Designing a minibinder for a bacterial archease domain-containing protein

Target sequence: MATHPQGSFQFIDHTADAGILVKAPTLEGMFETAALGFSELITRVDSLNCLIQRQFKLQEDDIETLLVSWLQELLYLLDTEGLIFGRFQVNLKALTLEATAWGEVFNPEIHTLKTEIKAVTYHQLEVVEDDQGWEAQVIFDI

Starting binder sequence: QYRLKNYDSSDERFLYRLFLKAIIEGDPEAEQMLRDFNASPGLNEKAQKYIASLLRMMERYRAQ

This is the structural model for those sequences.
């Protein structure tokens, strides 16, 4: 189980898929922790020199779709610009997400590729609020 | 030729790859396929959400 101030996550491995189970005391923390788990699945986040900044603004019709869209933005930037992020700041106003992420261009001379993610999926997607905060499960196609 | 009837994670991989072809390569056929799937009658609810989200993402990046 990996932890940081905004929440914790653990990897789940199910047949040919990979994923994360995320727990956080706040919804914003859950989105930040999910992004951290996404990056940690791909490479060692502590090997990232988080100097490049990107900003995001997303709106969806429900929290589950918003979470998928958030991770899909990160996958898109990895696939198109080679960017992987290791620090995140998420602000939620209803179903509008505004975020900043810090990272760098993936460099195989410096960074280890742990897992190649081919898609963020809706498979067994779950977001639950309880008295401890928020929990989410996200499965990735690898 | 490609079917979305039993929609699963391999379909999401396929749809995401069409999206990348449309936006990175400017492939008009890939974009049209996404729009055709989005307009399909009887589309699975998860597929509908996923394709709509990809099309919204495409429009955001093109407006930049």
């Amino acid at each position: 189980m990996a932890t940081h101030p905004q929440g914790s996550f653990q990897f789940i491995d199910h047949t040919a898929d990979a994923g994360i189970l995320v727990k956080a005391p706040t919804l914003e923390g859950m989105f930040e922790t999910a992004a951290l788990g996404f990056s940690e699945l791909i490479t060692r986040v502590d090997s990232l020199n988080c100097l490049i900044q990107r900003q995001f603004k997303l709106q969806e019709d429900d929290i589950e779709t918003l979470l998928v869209s958030w991770l899909q933005e990160l996958l898109y930037l990895l696939d198109t610009e080679g960017l992987i992020f290791g620090r995140f700041q998420v602000n939620l106003k209803a179903l509008t997400l505004e975020a900043t992420a810090w990272g760098e261009v993936f460099n195989p001379e410096i960074h280890t590729l742990k897992t190649e993610i081919k898609a963020v999926t809706y498979h067994q997607l779950e977001v639950v609020e309880d008295d401890q905060g928020w929990e989410a499960q996200v499965i990735f196609d690898i | 030729q490609y079917r979305l009837k039993n929609y699963d994670s391999s379909d999401e991989r396929f749809l995401y790859r069409l999206f990348l072809k449309a936006i990175i390569e400017g492939d008009p056929e890939a974009e049209q396929m996404l729009r055709d799937f989005n307009a399909s009658p009887g589309l699975n609810e998860k597929a509908q959400k996923y394709i709509a989200s990809l099309l919204r993402m495409m429009e955001r990046y093109r407006a930049q």

The site centers on a target helix carrying S69, Q72, E73, Y76 and D79. Around it lie the target's acidic E60 and D62, the stretch from K118 to H123, and the terminal D141 and I142. The 64-residue binder meets this surface with its first and third helices. All structures and binding outcomes here come from computation, and none has been measured. Each candidate mutates the best binder so far, the incumbent, and is compared with it.

The first candidate combines S9->D, E12->R and I24->V. Binder S9 and E12 rest against target T121, E12 hydrogen-bonds to the backbone of target Y122, and I24 touches target T80. The result is likely a far poorer binder than the incumbent. No reliable bound arrangement emerges, so the loss cannot be traced to one mutation.

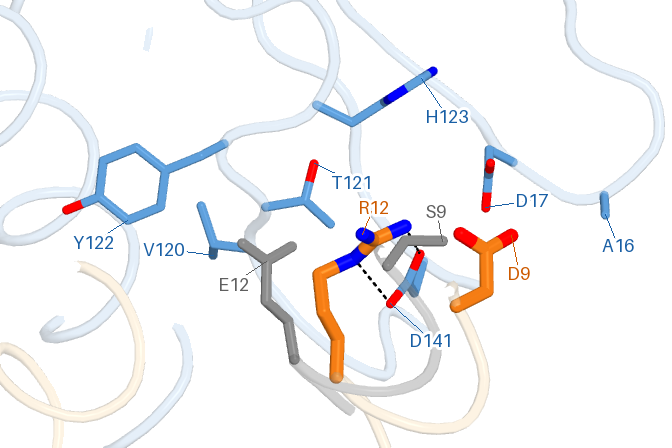
E12->R and S9->D near target T121, Y122 and H123, with old side chains gray, new ones orange and target residues blue. Each close-up shows one of several predicted models, with close polar atoms joined by dashes; only those that persist from model to model count as bonds in the text.

Next comes L54->M, at a third-helix leucine lying against target Q72. This variant is predicted to associate about as readily as the incumbent, which stays. Methionine only grazes Q72, while binder Y16 gains a hydrogen bond to the backbone of target L75. A flexible hydrophobic substitute seems tolerable here.

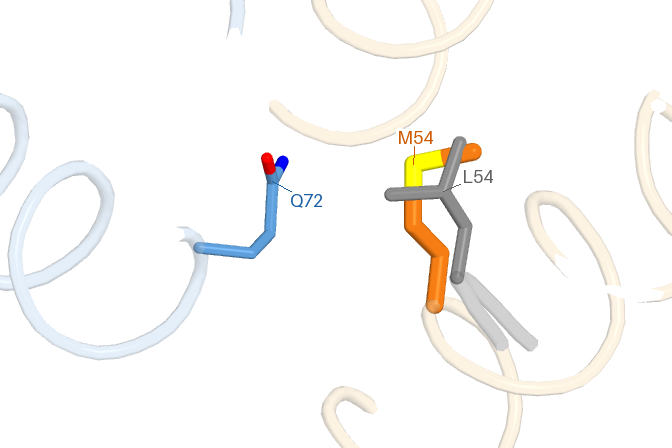
L54->M beside target Q72.

Y16->T alters a first-helix tyrosine that lies against target Q72, L75 and D79 and hydrogen-bonds to D79 and the Y76 backbone. Of the two, the incumbent is the better predicted binder by far. The variant has no dependable placement. Threonine keeps a hydroxyl, but probably lacks the reach and broad surface of the ring.

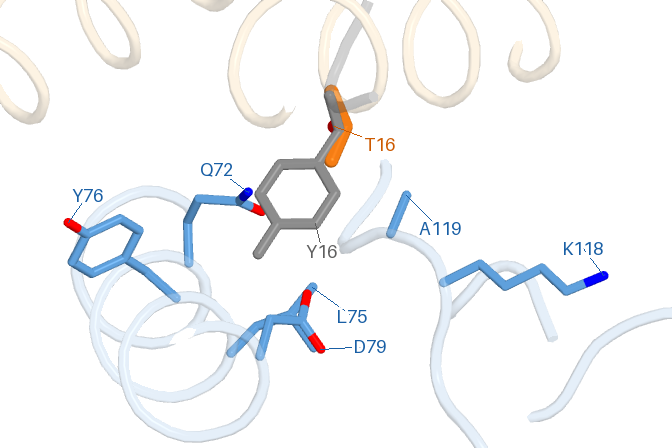
Y16->T with target Q72, L75, Y76 and D79.

Another candidate joins Y16->L with R13->E and L20->K. Binder R13 forms a salt bridge with target D141 and hydrogen-bonds to the I142 backbone, while L20 touches target Y76 and D79. These mutations likely make a much poorer binder, and the model cannot position it with confidence. Losing the tyrosine may suffice, though the new charges could contribute.

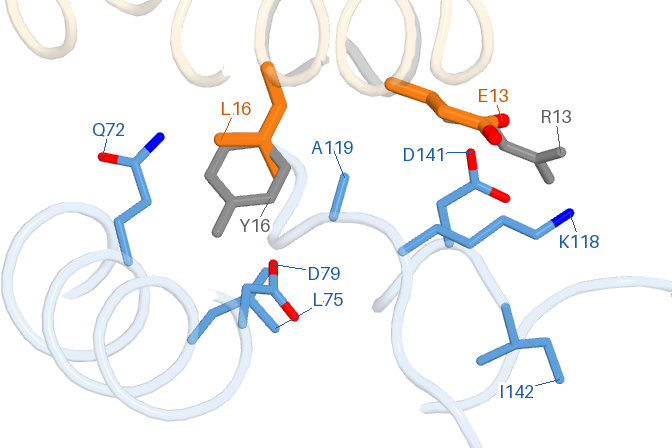
R13->E and Y16->L with target Q72, D79, K118 and D141.

Y16->A arrives with R56->E and M57->Q. In the third helix, R56 pairs with target E60, and M57 lies across target Q72, E73 and Y76. Predicted association is far weaker than the incumbent's, with no trustworthy complex. Removing the ring, bringing acid toward acid and making a packing residue polar are all plausible costs.

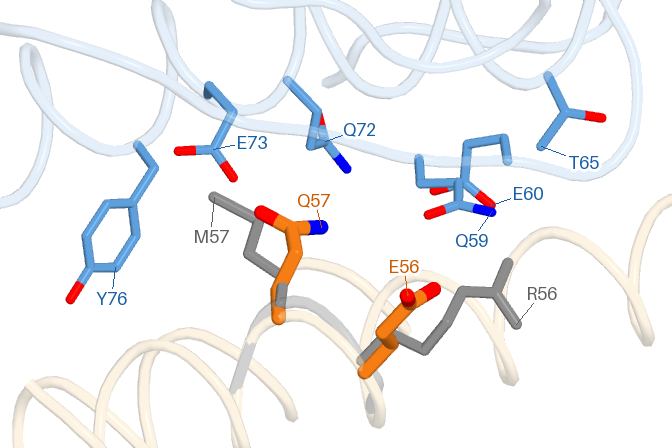
M57->Q and R56->E, overlaid on the earlier design's pose, with target E60, Q72, E73 and Y76.

Y16->I is tried with E12->I and Y50->L. Binder E12 contacts target T121 and Y122, while Y50 touches Y122 and hydrogen-bonds to target Q72 and the V120 backbone. Of the pair, the incumbent is expected to bind far better. The variant's placement is again uncertain, perhaps because none of these hydrocarbon side chains can hydrogen-bond.

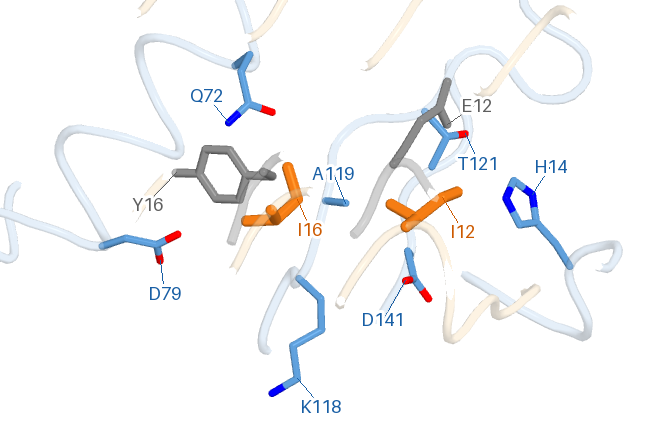
Y16->I and E12->I with target Q72, D79 and T121.

L20->I changes only the branching of a side chain touching target Y76 and D79. It is likely a poorer binder than the incumbent. Isoleucine keeps Y76 but loses D79. Branching close to the backbone may fit this spot less well, and is also less favorable in a helix.

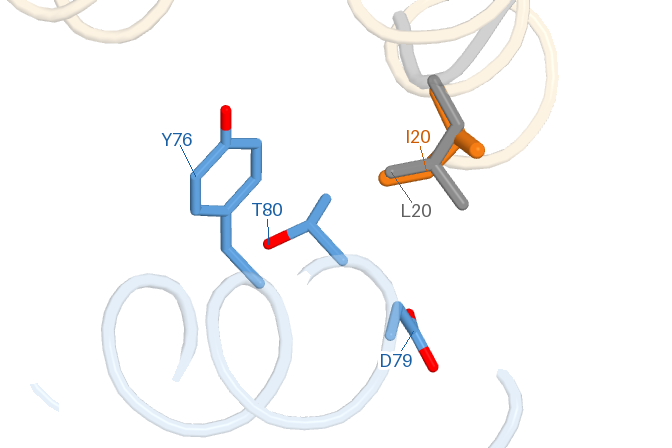
L20->I with target Y76, D79 and T80.

One turn along, I23->F replaces another residue resting on target Y76. The variant is predicted to associate less readily than the incumbent. Phenylalanine still meets Y76, but binder L20 loses touch with target D79. The larger ring may disturb the neighboring packing.

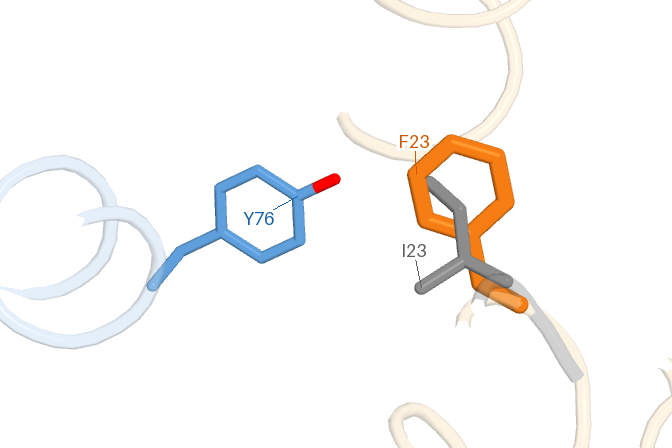
I23->F beside target Y76.

R60->F replaces the binder arginine that forms a salt bridge with target E73. Neither variant nor incumbent is clearly the better predicted binder, so the arginine stays. Phenylalanine makes no lasting contact with the target, suggesting that this salt bridge contributes little overall.

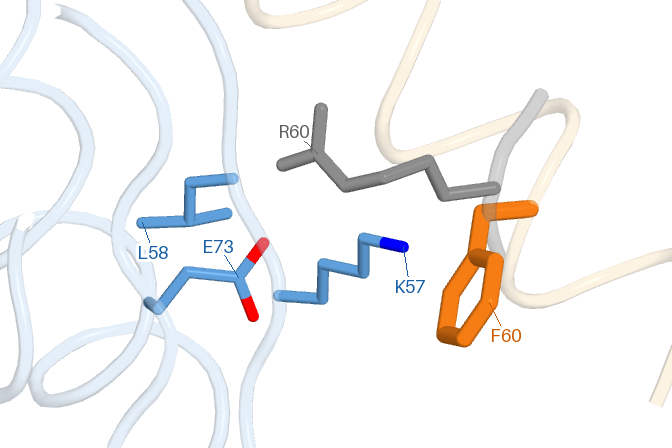
R60->F with target K57, L58 and E73.

S53->V changes a third-helix serine that hydrogen-bonds to target E60 and S69. This is likely a far better binder, and it becomes the incumbent. Valine packs against S69 and binder K49 gains contact with target Y122, while the binder's S9 leaves target T121 and its L20 leaves target D79. Burying a compact nonpolar group probably pays more than serine's hydrogen bonds, which water could equally supply.

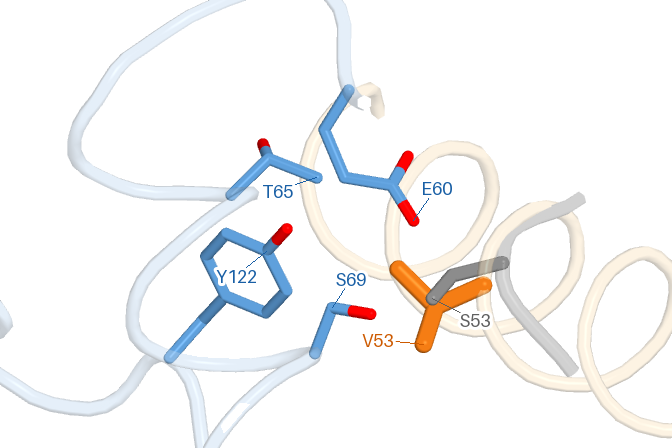
S53->V with target E60, T65, S69 and Y122.

On this background, Y16->T is combined with K46->P and L54->F. Binder Y16 contacts target Q72, L75 and D79, K46 touches target Y122, and L54 meets Q72. The variant is predicted to associate much less readily than the incumbent. Proline and phenylalanine keep their predecessors' partners, but threonine merely brushes target Q72, K118 and A119. Given its earlier effect alone, Y16->T is the leading suspect, though proline may also strain the helix.

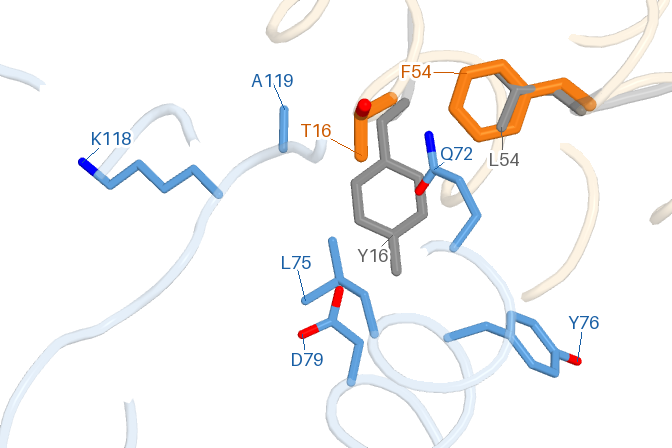
Y16->T and L54->F with target Q72, L75, Y76 and D79.

The next candidate carries K49->E, L54->F and R56->L. Binder K49 and R56 form salt bridges with target D62 and E60 respectively, and L54 touches target Q72. Of the two designs, the incumbent is the far better predicted binder. No convincing complex forms in the model. Stripping positive charge opposite an acidic patch could explain this, but so could crowding by phenylalanine.

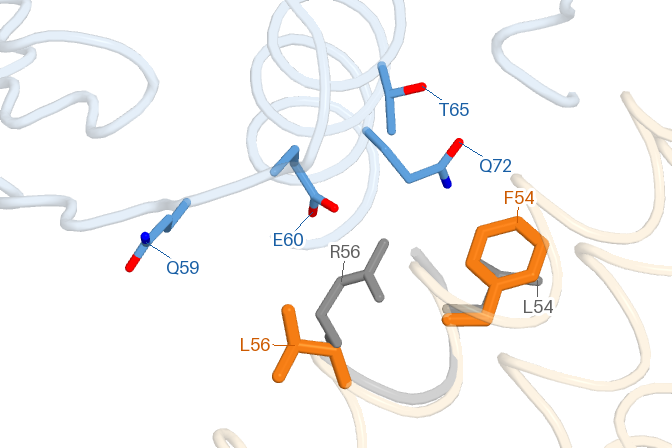
R56->L and L54->F, overlaid on the earlier design's pose, with target E60, T65 and Q72.

S9->R, V53->T and Y61->H come together. Binder S9 now touches target H123, V53 rests on target S69, and Y61 lies against target E73 and Y76, hydrogen-bonding to E73. The outcome is likely a much poorer binder than the incumbent. Yet arginine adds a salt bridge to target D17, threonine still meets S69, and histidine keeps the hydrogen bond. Restored polarity at 53 may matter, as may packing lost by binder L20, Y50 and L54, but no cause is isolated.

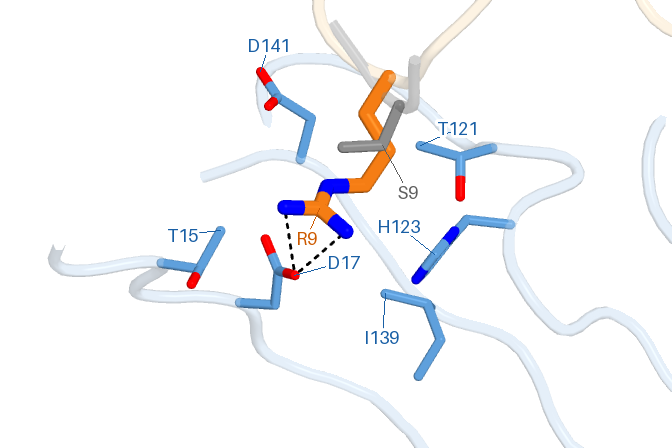
S9->R with target D17, T121 and H123.

K49->R keeps the charge of a residue that pairs with target D62 and touches target Y122. The variant is expected to associate about as readily as the incumbent and is not kept. Arginine preserves these contacts, adding a salt bridge to target E64 and a hydrogen bond to T65. Such polar additions may barely repay the cost of shedding water.

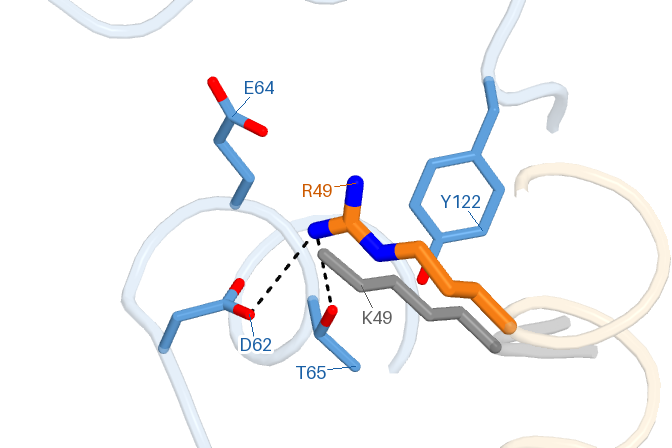
K49->R with target D62, E64, T65 and Y122.

Now consider Y7->N, R13->E and R56->K. Binder Y7, in a loop, touches target H123 and hydrogen-bonds to the Y122 and H123 backbone. R13 pairs with target D141 but sits near the like-charged K118, and R56 pairs with target E60. Neither design is the clear favorite in predicted binding, so the incumbent remains. Asparagine makes no steady contact, while lysine keeps the E60 bridge and hydrogen-bonds to the target's Q59 backbone. Glutamate still touches K118 and D141, perhaps just trading one repulsion for another.

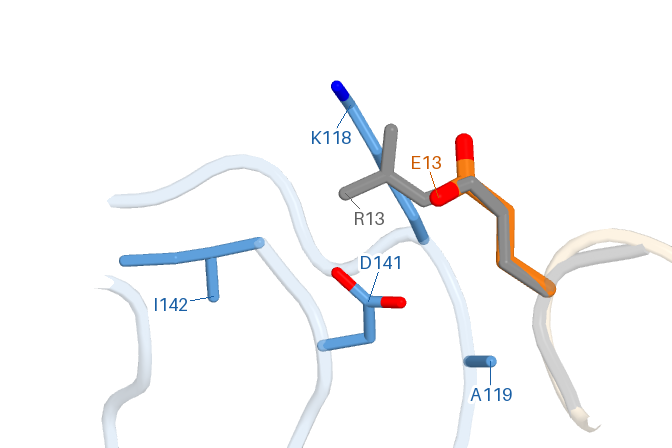
R13->E with target K118, A119, D141 and I142.

Y7->L follows with I23->L and K46->D, at binder residues touching target H123, Y76 and Y122 respectively. This is likely a better binder, and all three mutations enter the new incumbent. L7 has no persistent target contact, while L23 and D46 keep the old partners. The binder shifts, bringing its S9 against target D141 and its I24 against Y76. Better seating around Y76 may help, but no single mutation can take the credit.

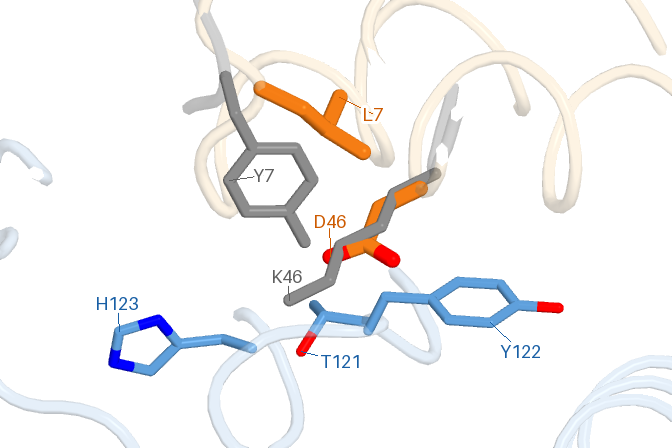
Y7->L and K46->D with target T121, Y122 and H123.

V53->L, L54->T and Y61->N alter third-helix residues that meet target S69, Q72, and E73 with Y76, respectively. The variant is predicted to associate far less readily than the incumbent. The binder moves, with L53 reaching target T65, V68 and Y122. T54 makes no lasting contact, N61 still hydrogen-bonds to E73, and binder Y50 loses its packing against V68 and Q72. Leucine may be too large at 53, although the smaller neighbors could also be responsible.

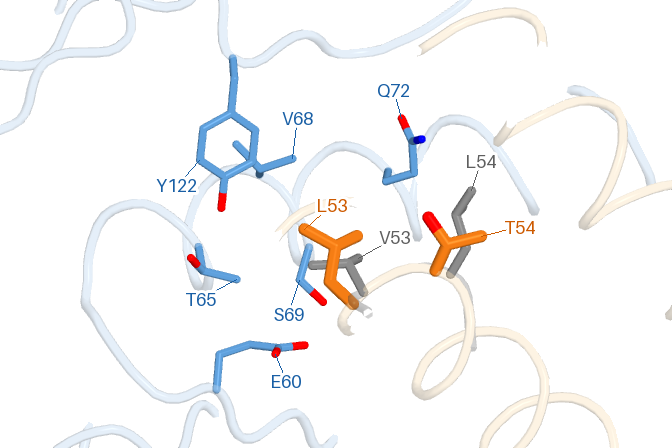
V53->L and L54->T with target T65, V68, S69, Q72 and Y122.

Y50->L replaces a binder tyrosine that lies against target V68, Q72 and Y122 and hydrogen-bonds to Q72. Of the two, the better predicted binder is the incumbent. Leucine retains only Y122, suggesting that the ring and hydroxyl are needed to bridge across to the target helix.

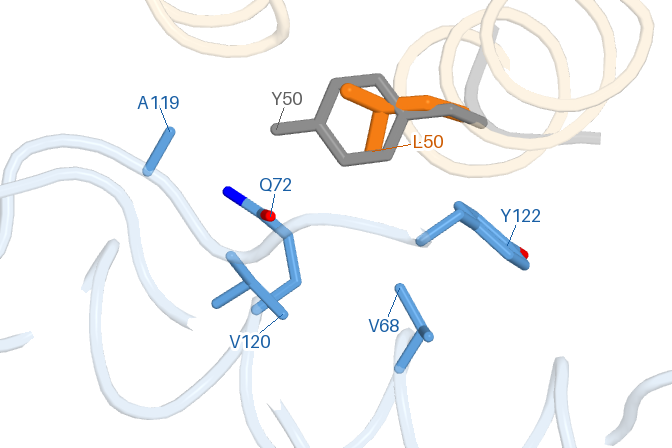
Y50->L with target V68, Q72, V120 and Y122.

The best design overall carries S53->V plus Y7->L, I23->L and K46->D. Its interface is confidently modelled, and it is predicted to bind far better than the start.

Final binder sequence: QYRLKNLDSSDERFLYRLFLKALIEGDPEAEQMLRDFNASPGLNEDAQKYIAVLLRMMERYRAQ

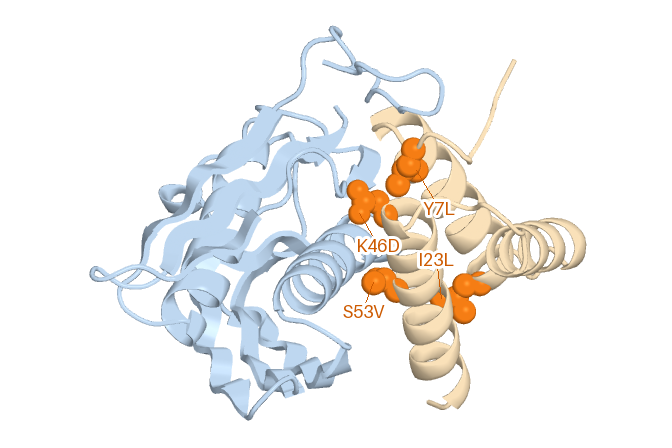
The final complex, with the target pale blue, the binder pale orange and side chains differing from the start as orange spheres.

For this target, the predictions favor tyrosine at binder position 16, against target Q72, L75 and D79, and at 50, spanning target V68, Q72 and Y122. They favor a compact nonpolar valine at 53 against target S69. Target Y76 is surrounded by binder F19, L20, L23, I24, M57 and Y61, and shape matters there: isoleucine at 20 and phenylalanine at 23 each weaken predicted binding. Leucine or methionine serves at 54.

Charged contacts appear more negotiable. Lysine or arginine suits 49 and 56, near the target's acidic patch, though the evidence for needing positive charge there comes only from combined mutations. The salt bridges from binder R13 and R60 seem dispensable. Above all, the predictions argue against shrinking either central tyrosine, returning a polar side chain to 53, or giving up close packing for extra polar contacts.